# An antibody Fv against a TfoX N-terminal domain

The surface covered by this antibody was mostly helical, with a long helix through the middle, a shorter one beside it and loops around the rim. It mixed hydrophobic patches with charged side chains, and belonged to a TfoX N-terminal domain-containing protein from Pseudomonadota.

Target sequence: MAYDEELSDRLQVELEGIMGISEKRMMGGLCFFLDGNMLAGAHRIKSEEPRFMFRVGKDNEAEALGREGAEIVELGGRRMGGLVFVAAEVCDQVALREWISLSMSFVAGLPAKELKG

Starting Fv: VH: EVQLVQSGAEVKKPGSSVKVSCKASGGIFSRFEISWVRQAPGQGLEWMGGIFVFNGLTNYAQKFQGRVTITADESTSTAYMELSSLRSEDTAVYYCARRPYGSGSNTVSWGQGTLVTVSS VL: NFMLTQPHSVSESPGKTVTISCTRSSGSLDSYQVYWYQQRPGSAPTTVIYRGDQRPSGVPDRFSGSIDSSSNSASLTISGLKTEDEADYYCQSRDVATLGYVFGGGTKLTVL

Here is the predicted structure of the unmutated complex.
């Protein structure tokens, strides 16, 4: 397994039963999509601890980065706007629900990339 | 496209509770964030709290913490707001609203409002 | 955890321009979380500006929104005022830290 299975299972539990959720391996981890738009993921970066990744959108970026354990996503030295990593060690069930809700608040408003929304 | 229809006006005694309903049509209810907003006569809009339907996460304004309970029923596409220990100051029109989110979101959808009158 | 402050009332003549301010008391105003609502007597609010400066379909282009980060404020500007613009106007911002919302106190616009 190239992705963090424990973190992906935690995301799966929180997203269970939501219409339009799908999974895809990408960006070195397992990512969850809402109607074809990336929502959240379980990610492993080189020799680092596993992290969640959340798509919060550029509008929410500044506030999101003020939360404990949040960092901007940089891949290959390139800043990925609107994406944040969150250290798993500070992301208990309550924090995880709040992060997913923030991501949902952004992604649910995006046009679907699937055949129907 | 999303429409919100609220329950009818109510007259209540001080110390009682009121539960207002907000039935949604259109859209995907499990993806809604529903807010409750009140407006006392001649006063401004005041956010009371909200709920993310998909996971039941609620947030309440500090002023209403302990008196307000917001719930959602996915099987009927209906959100509810219950306000307890009513006082005369709680006389207001109560609105539900579906909040727009993200860069692709558009306007907020508002219910028609529910007048709650608290009188002795 | 913050307040949004608006002038209580503003007035101006038909054809003129009015600007309504909305100032955040603490913490930085996130321009993309600012909404403006118009409310006519007896009606539910309707959105006239979303995400700081965007107009919904059907809102006249004489309505515009702006953000001034140096004063920590947002503004709603209505040019070419018409009598139909008489209404109460509310700004709103999301408190992203708590996932809550804050409304401004509202501004009564009178078109003389």
């Amino acid at each position: 397994m190239a992705y963090d299975e424990e973190l992906s299972d935690r995301l799966q539990v929180e997203l269970e039963g939501i219409m339009g959720i799908s999974e895809k391996r990408m960006m070195g981890g397992l990512c969850f999509f809402l109607d074809g738009n990336m929502l959240a993921g379980a990610h492993r970066i080189k020799s680092e601890e596993p992290r969640f990744m959340f798509r919060v959108g550029k509008d929410n970026e500044a506030e999101a980065l003020g939360r404990e354990g949040a960092e901007i996503v940089e891949l290959g030295g390139r800043r990925m706007g609107g994406l944040v990593f969150v250290a798993a060690e500070v992301c208990d069930q309550v924090a995880l629900r709040e992060w997913i809700s923030l991501s949902m608040s952004f992604v649910a408003g995006l046009p679907a990339k699937e055949l129907k929304g | 496209e999303v429409q919100l229809v609220q329950s009818g006006a109510e007259v209540k005694k001080p110390g009682s509770s009121v539960k207002v309903s907000c039935k949604a049509s259109g859209g995907i209810f499990s993806r809604f964030e529903i807010s409750w907003v009140r407006q006392a006569p001649g006063q401004g809009l005041e956010w009371m709290g909200g709920i993310f339907v998909f996971n039941g996460l609620t947030n309440y304004a500090q002023k209403f913490q302990g008196r307000v309970t917001i719930t959602a029923d996915e099987s009927t596409s209906t959100a509810y707001m219950e306000l307890s220990s009513l006082r005369s100051e709680d006389t207001a029109v109560y609105y539900c609203a579906r909040r727009p989110y993200g860069s692709g979101s558009n306007t907020v959808s508002w219910g028609q409002g529910t007048l709650v009158t608290v009188s002795s | 955890n913050f307040m949004l402050t608006q002038p209580h009332s503003v007035s101006e003549s038909p054809g003129k321009t009015v600007t309504i301010s909305c100032t955040r008391s603490s913490g930085s105003l996130d321009s993309y979380q600012v909404y403006w609502y118009q409310q006519r007597p007896g009606s539910a609010p309707t959105t006239v500006i979303y995400r700081g400066d965007q107009r919904p379909s059907g809102v006249p282009d004489r309505f515009s929104g702006s953000i001034d980060s140096s004063s920590n404020s947002a503004s709603l500007t209505i040019s070419g005022l018409k009598t139909e613009d008489e209404a109460d106007y509310y700004c709103q911002s999301r408190d992203v830290a708590t996932l809550g919302y804050v409304f401004g106190g509202g501004t009564k616009l009178t078109v003389l």

All structures, and every gain, loss or tie, were computed rather than measured. Numbering is sequential along each chain; binder residues are marked VH or VL, and target residues are unmarked.

At the start, VH I28 and VH R31 met the M19 loop, CDR-H2 lay along the long helix near S101, and VL covered D59, E63 and L102. Each step was compared with the parent sequence, the best design up to that point.

## Step 1: VL D30M + VL V96R

Given VL D30M + VL V96R, the variant was expected to bind far more weakly than the parent sequence. VL D30 had only grazed D59 and N60, whereas VL V96 had rested against E63 and L102, its backbone hydrogen-bonded to R67. The variant could not be placed reliably; arginine may have been too long and polar for that site.

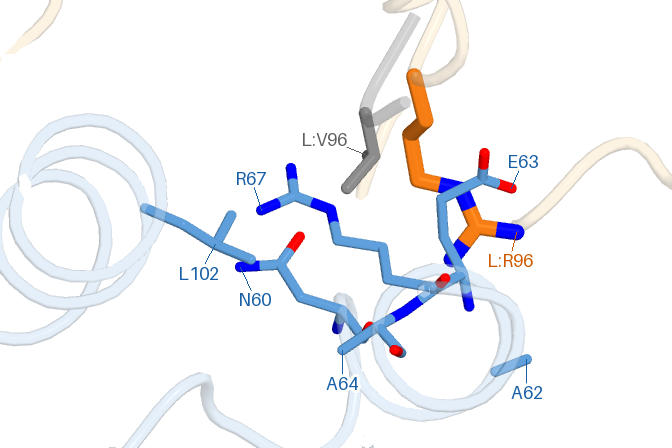
VL V96R overlaid on the parent pose near N60, E63, R67 and L102, with the old side chain gray, the new one orange and target residues blue. Each close-up shows one of several predicted models, with close polar atoms joined by dashes; the text counts only contacts that most of the models share.

## Step 2: VL Q33R + VL R94N

With VL Q33R + VL R94N, predicted binding came out weaker than for the parent sequence. VL Q33 had brushed D59, and VL R94 had brushed S105. Such light contacts did not explain the loss, and the new binding mode was uncertain.

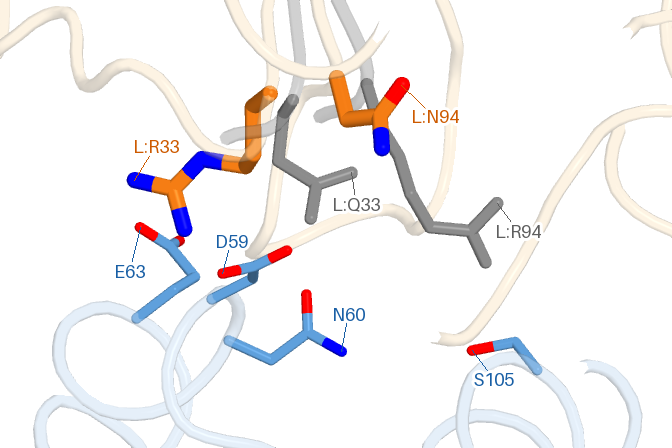
VL Q33R + VL R94N overlaid on the parent pose near D59 and S105.

## Step 3: VH S105N + VL D30N

The binder with VH S105N + VL D30N was predicted to be comparable to the parent sequence, which was retained. VH position 105 made no lasting contact either way. VL N30 settled against D59 and hydrogen-bonded to its backbone, but the closer contact brought no net benefit.

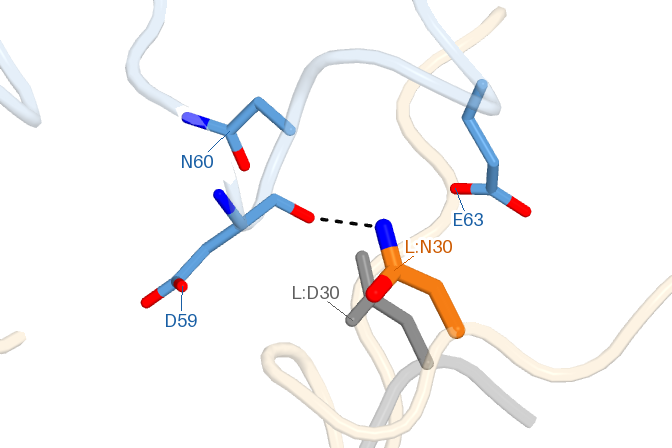
VL D30N beside D59, N60 and E63.

## Step 4: VH L57Q + VL Y32K

The VH L57Q + VL Y32K substitutions severely compromised predicted affinity. VH L57 had leaned on E98 and VL Y32 on D59, and no dependable pose remained. Although both partners were acidic, flexible polar side chains were perhaps poor replacements for those packing surfaces.

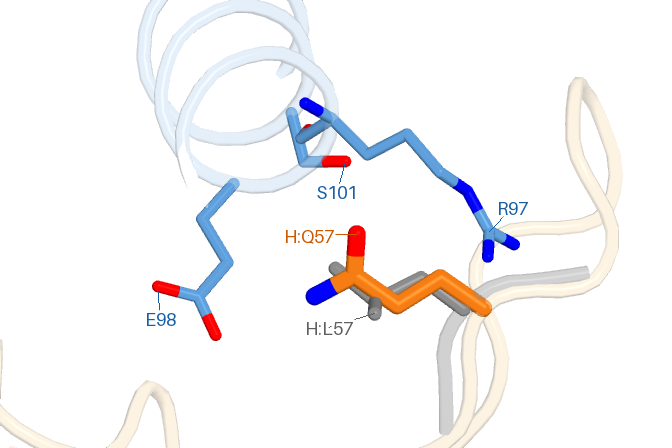
VH L57Q overlaid on the parent pose near R97, E98 and S101.

## Step 5: VH S30N + VH S103P + VL D30G

The VH S30N + VH S103P + VL D30G variant was modelled to bind far more tightly, and became the parent sequence. Neither serine had made steady contact. Now VH P103 packed against P111 and A112, while VH N30 skimmed G17, I18 and M19.

VL G30 hardly touched D59, but VL S31 and VL Y32 gained hydrogen bonds to it. Proline may have stiffened CDR-H3 while glycine let CDR-L1 settle, though their contributions could not be separated.

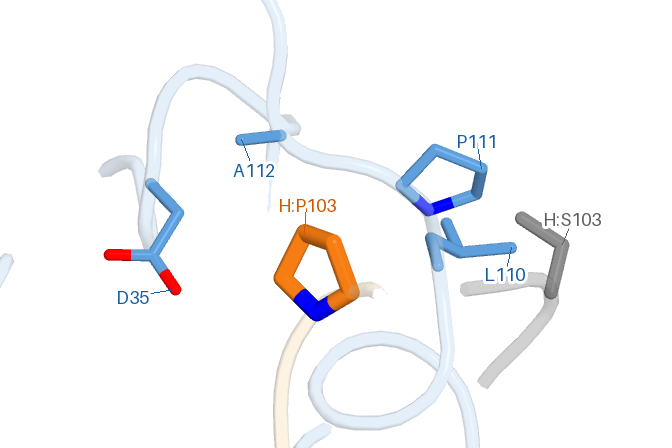
VH S103P near D35, L110, P111 and A112, with the old binder overlaid on the new pose.

## Step 6: VL Y32H + VL R94T

Given VL Y32H + VL R94T, binding was expected to fall far short of the parent sequence. VL Y32 had packed against D59 and F106 and hydrogen-bonded to the backbones of S105 and F106; VL R94 had merely grazed S105. No reliable pose emerged, possibly because the smaller, more polar histidine ring packed less well.

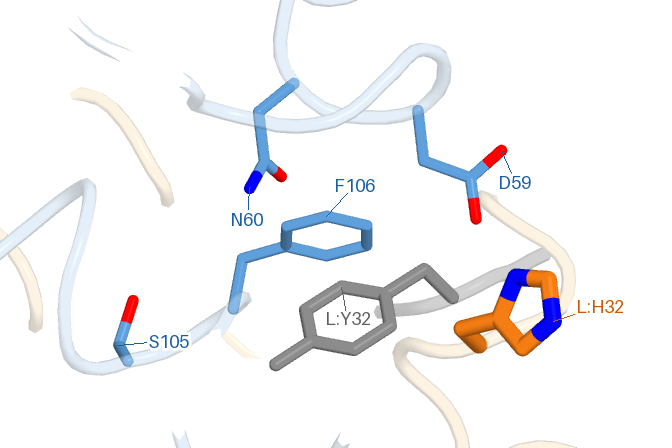
VL Y32H beside D59, S105 and F106.

## Step 7: VH L57K + VL V96R

With VH L57K + VL V96R, computed binding came out far weaker, and the pose was unresolved. VH L57 had lain against E98, and VL V96 against N60, E63 and L102. Positive charges near glutamates look attractive, but these sites apparently preferred aliphatic packing.

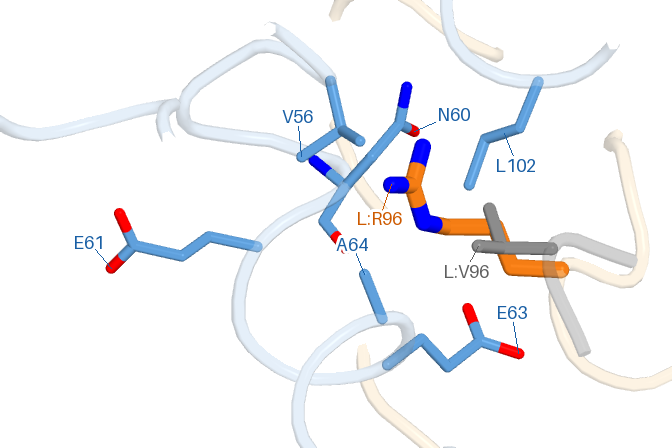
VL V96R overlaid on the parent pose near N60, E63 and L102.

## Step 8: VH G56W + VL R51E

The binder with VH G56W + VL R51E was a stronger predicted hit, and both substitutions were carried forward. VH G56 had brushed R97, yet the tryptophan found no steady partner. VL R51 had hydrogen-bonded to the G109 backbone, whereas the glutamate scarcely reached that residue. The contacts did not account for the gain.

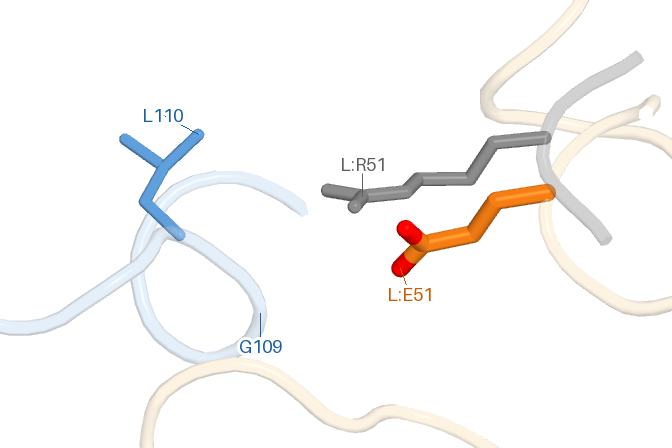
VL R51E beside G109 and L110.

## Step 9: VH G102E + VL Y32F

The VH G102E + VL Y32F substitutions boosted predicted affinity and entered the parent sequence. VH E102, like the glycine, only grazed A108. VL F32 kept the backbone hydrogen bond to D59 and the packing against F106, and added packing against D59. The tyrosine hydroxyl thus seemed dispensable. The pair prevailed although VH R31 lost its packing with I18, and VH F54 with I100.

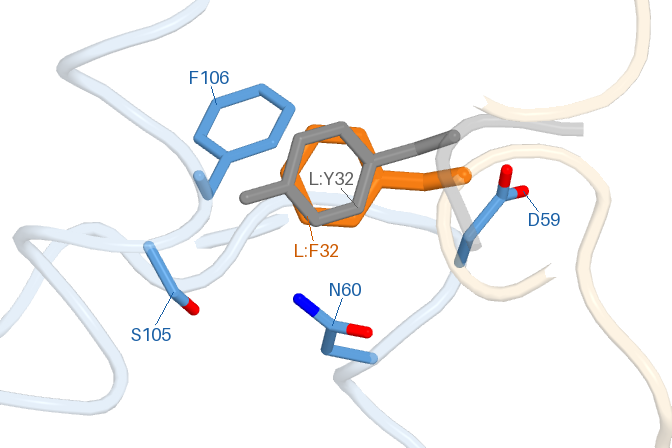
VL Y32F beside D59, S105 and F106.

## Step 10: VH P103S + VL V96S

The VH P103S + VL V96S variant was predicted to bind far less tightly than the parent sequence. VH P103 had packed against D35 and A112; serine held only A112, and the neighbouring main-chain hydrogen bond between VH G104 and L110 disappeared. VL S96 hydrogen-bonded to N60 but gave up L102. New polar contacts apparently could not repay those losses.

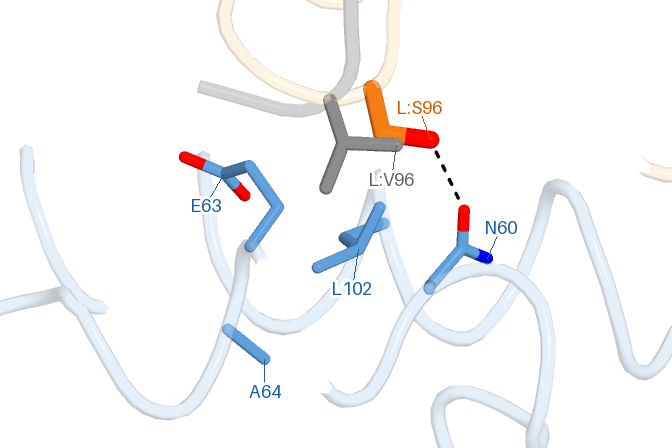
VL V96S beside N60, E63 and L102.

## Step 11: VH F54I + VL L99I

Given VH F54I + VL L99I, expected binding fell far below that of the parent sequence. VH F54 had covered I18, S101 and M104, and VL L99 had met E98 and L102. The variant had no trustworthy pose. Both replacements were still hydrophobic, suggesting that shape mattered at one or both sites.

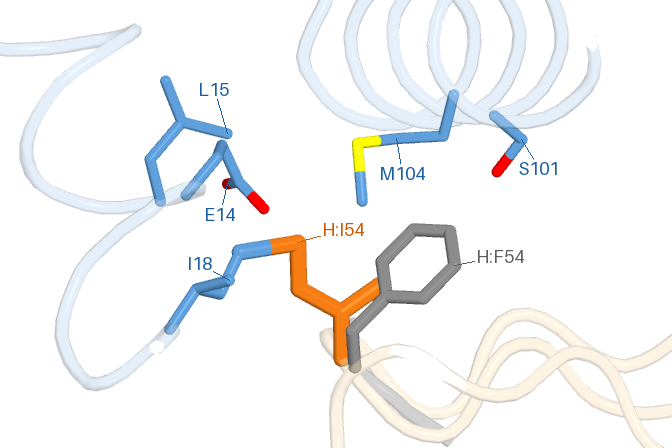
VH F54I beside I18, S101 and M104.

## Step 12: VH N106F + VL Q33H

With VH N106F + VL Q33H, modelled binding came out far weaker. VH F106 packed against F106 and G109, where asparagine had made only glancing contact with the target. VL H33 exchanged a hydrogen bond to the D59 backbone for one to N60. The bond between VH G104 and L110 vanished, as did VH F54 packing against S101, so the added bulk may have displaced neighbouring contacts.

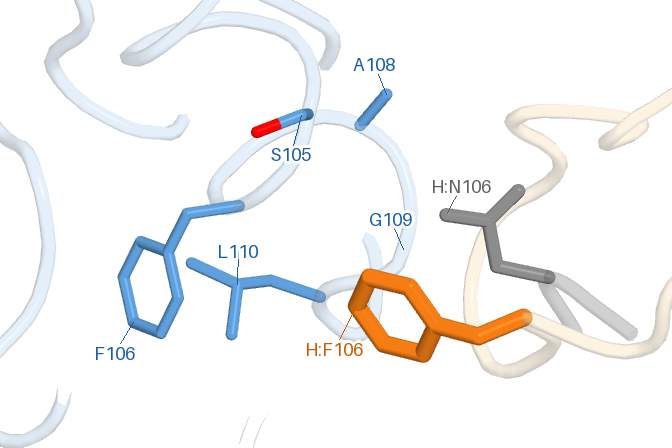
VH N106F beside S105, F106, G109 and L110.

## Step 13: VH N30S + VH N55T + VL A97S

The binder with VH N30S + VH N55T + VL A97S was a far weaker predicted hit. VH T55 kept the hydrogen bond to S101 but lost asparagine's bond to the R97 backbone, and VH L57 stopped packing against R97. Threonine may have lacked the reach to bridge both partners. The other substitutions shed only faint contacts, but could not be excluded as causes.

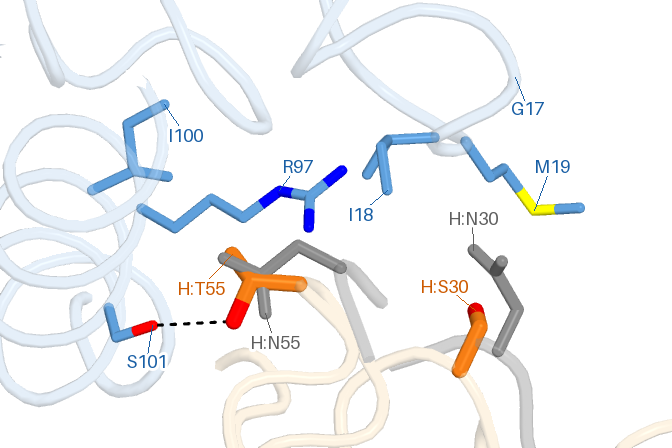
VH N55T + VH N30S near I18, M19, R97 and S101.

## Step 14: VL R94T + VL V96K

The VL R94T + VL V96K substitutions sharply reduced predicted affinity and left the pose uncertain. VL R94 had only skimmed S105, so crowding a lysine into valine's place against N60, E63 and L102 seemed the likelier cause. A role for the arginine in shaping the loop remained possible.

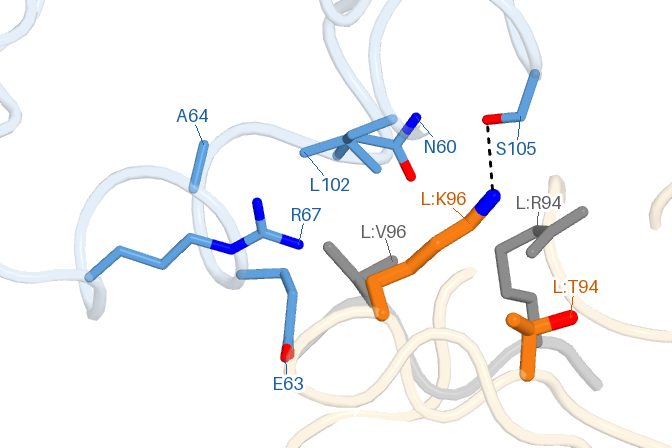
VL V96K + VL R94T near N60, E63, L102 and S105.

## Step 15: VL S31N + VL V96T

The VL S31N + VL V96T variant was computed to bind less tightly than the parent sequence. VL N31 lost both of serine's hydrogen bonds to D59, VL F32 lost its own, and VH G104 released L110. VL T96, similar in shape to valine, still packed against N60 and L102, though not E63. The weakened network around D59 offered a plausible explanation.

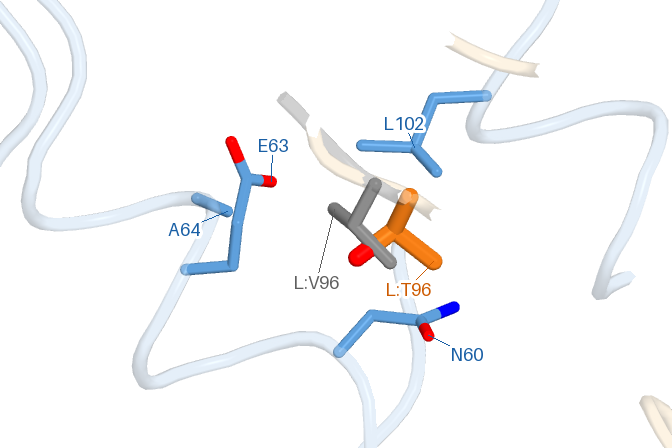
VL V96T beside N60, E63 and L102.

## Step 16: VL D95N + VL A97D

Given VL D95N + VL A97D, binding was expected to fall short of the parent sequence. VL N95 removed a negative charge near E63, but VL D97 introduced another where alanine had brushed E63 and R67. Backbone hydrogen bonds to R67 formed, while VL F32 lost its bond to D59 and VH Y101 its packing against M104. Those losses may have outweighed any electrostatic relief.

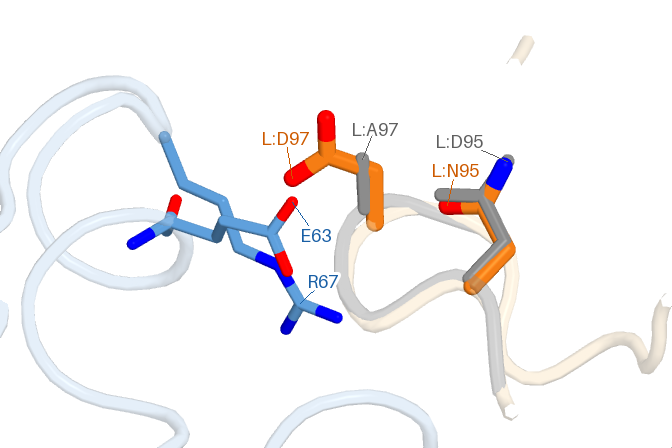
VL A97D + VL D95N beside E63 and R67.

## The best design and what the target wanted

The design from step 9 ranked highest, with a confidently modelled interface and far stronger predicted binding than the start. It carried VH S30N + VH G56W + VH G102E + VH S103P + VL D30G + VL Y32F + VL R51E.

Final Fv: VH: EVQLVQSGAEVKKPGSSVKVSCKASGGIFNRFEISWVRQAPGQGLEWMGGIFVFNWLTNYAQKFQGRVTITADESTSTAYMELSSLRSEDTAVYYCARRPYEPGSNTVSWGQGTLVTVSS VL: NFMLTQPHSVSESPGKTVTISCTRSSGSLGSFQVYWYQQRPGSAPTTVIYEGDQRPSGVPDRFSGSIDSSSNSASLTISGLKTEDEADYYCQSRDVATLGYVFGGGTKLTVL

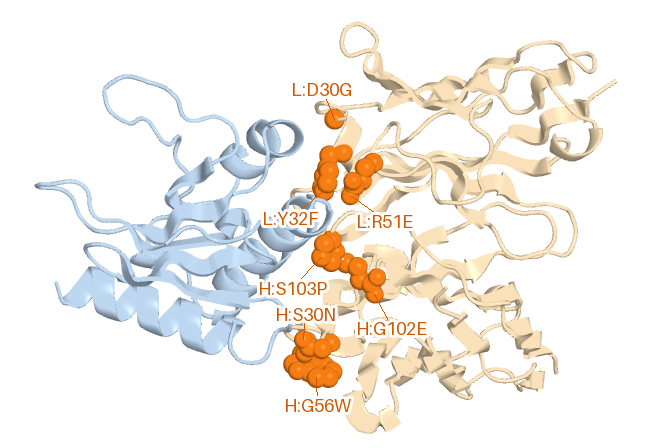
The whole final complex, with the target pale blue, the binder pale orange and side chains that differ from the start as orange spheres.

Because substitutions always came in groups, preferences at single positions remained inferences. Along the long helix, the predictions favored aromatic rings at VH 54 and VL 32, a bridging asparagine at VH 55, leucines at VH 57 and VL 99, and a compact valine at VL 96. At the rim, they favored proline at VH 103, the main-chain bond from VH G104 to L110, and a small serine at VL 31 holding D59. VH I28, VH Y101 and the salt bridge from VH R31 to D35 also carried the interface, but were never varied.

The predictions disfavored replacing nonpolar packing residues with charged or polar ones, even beside acidic target residues, and gaining new contacts at the cost of the hydrogen bonds to D59 and L110.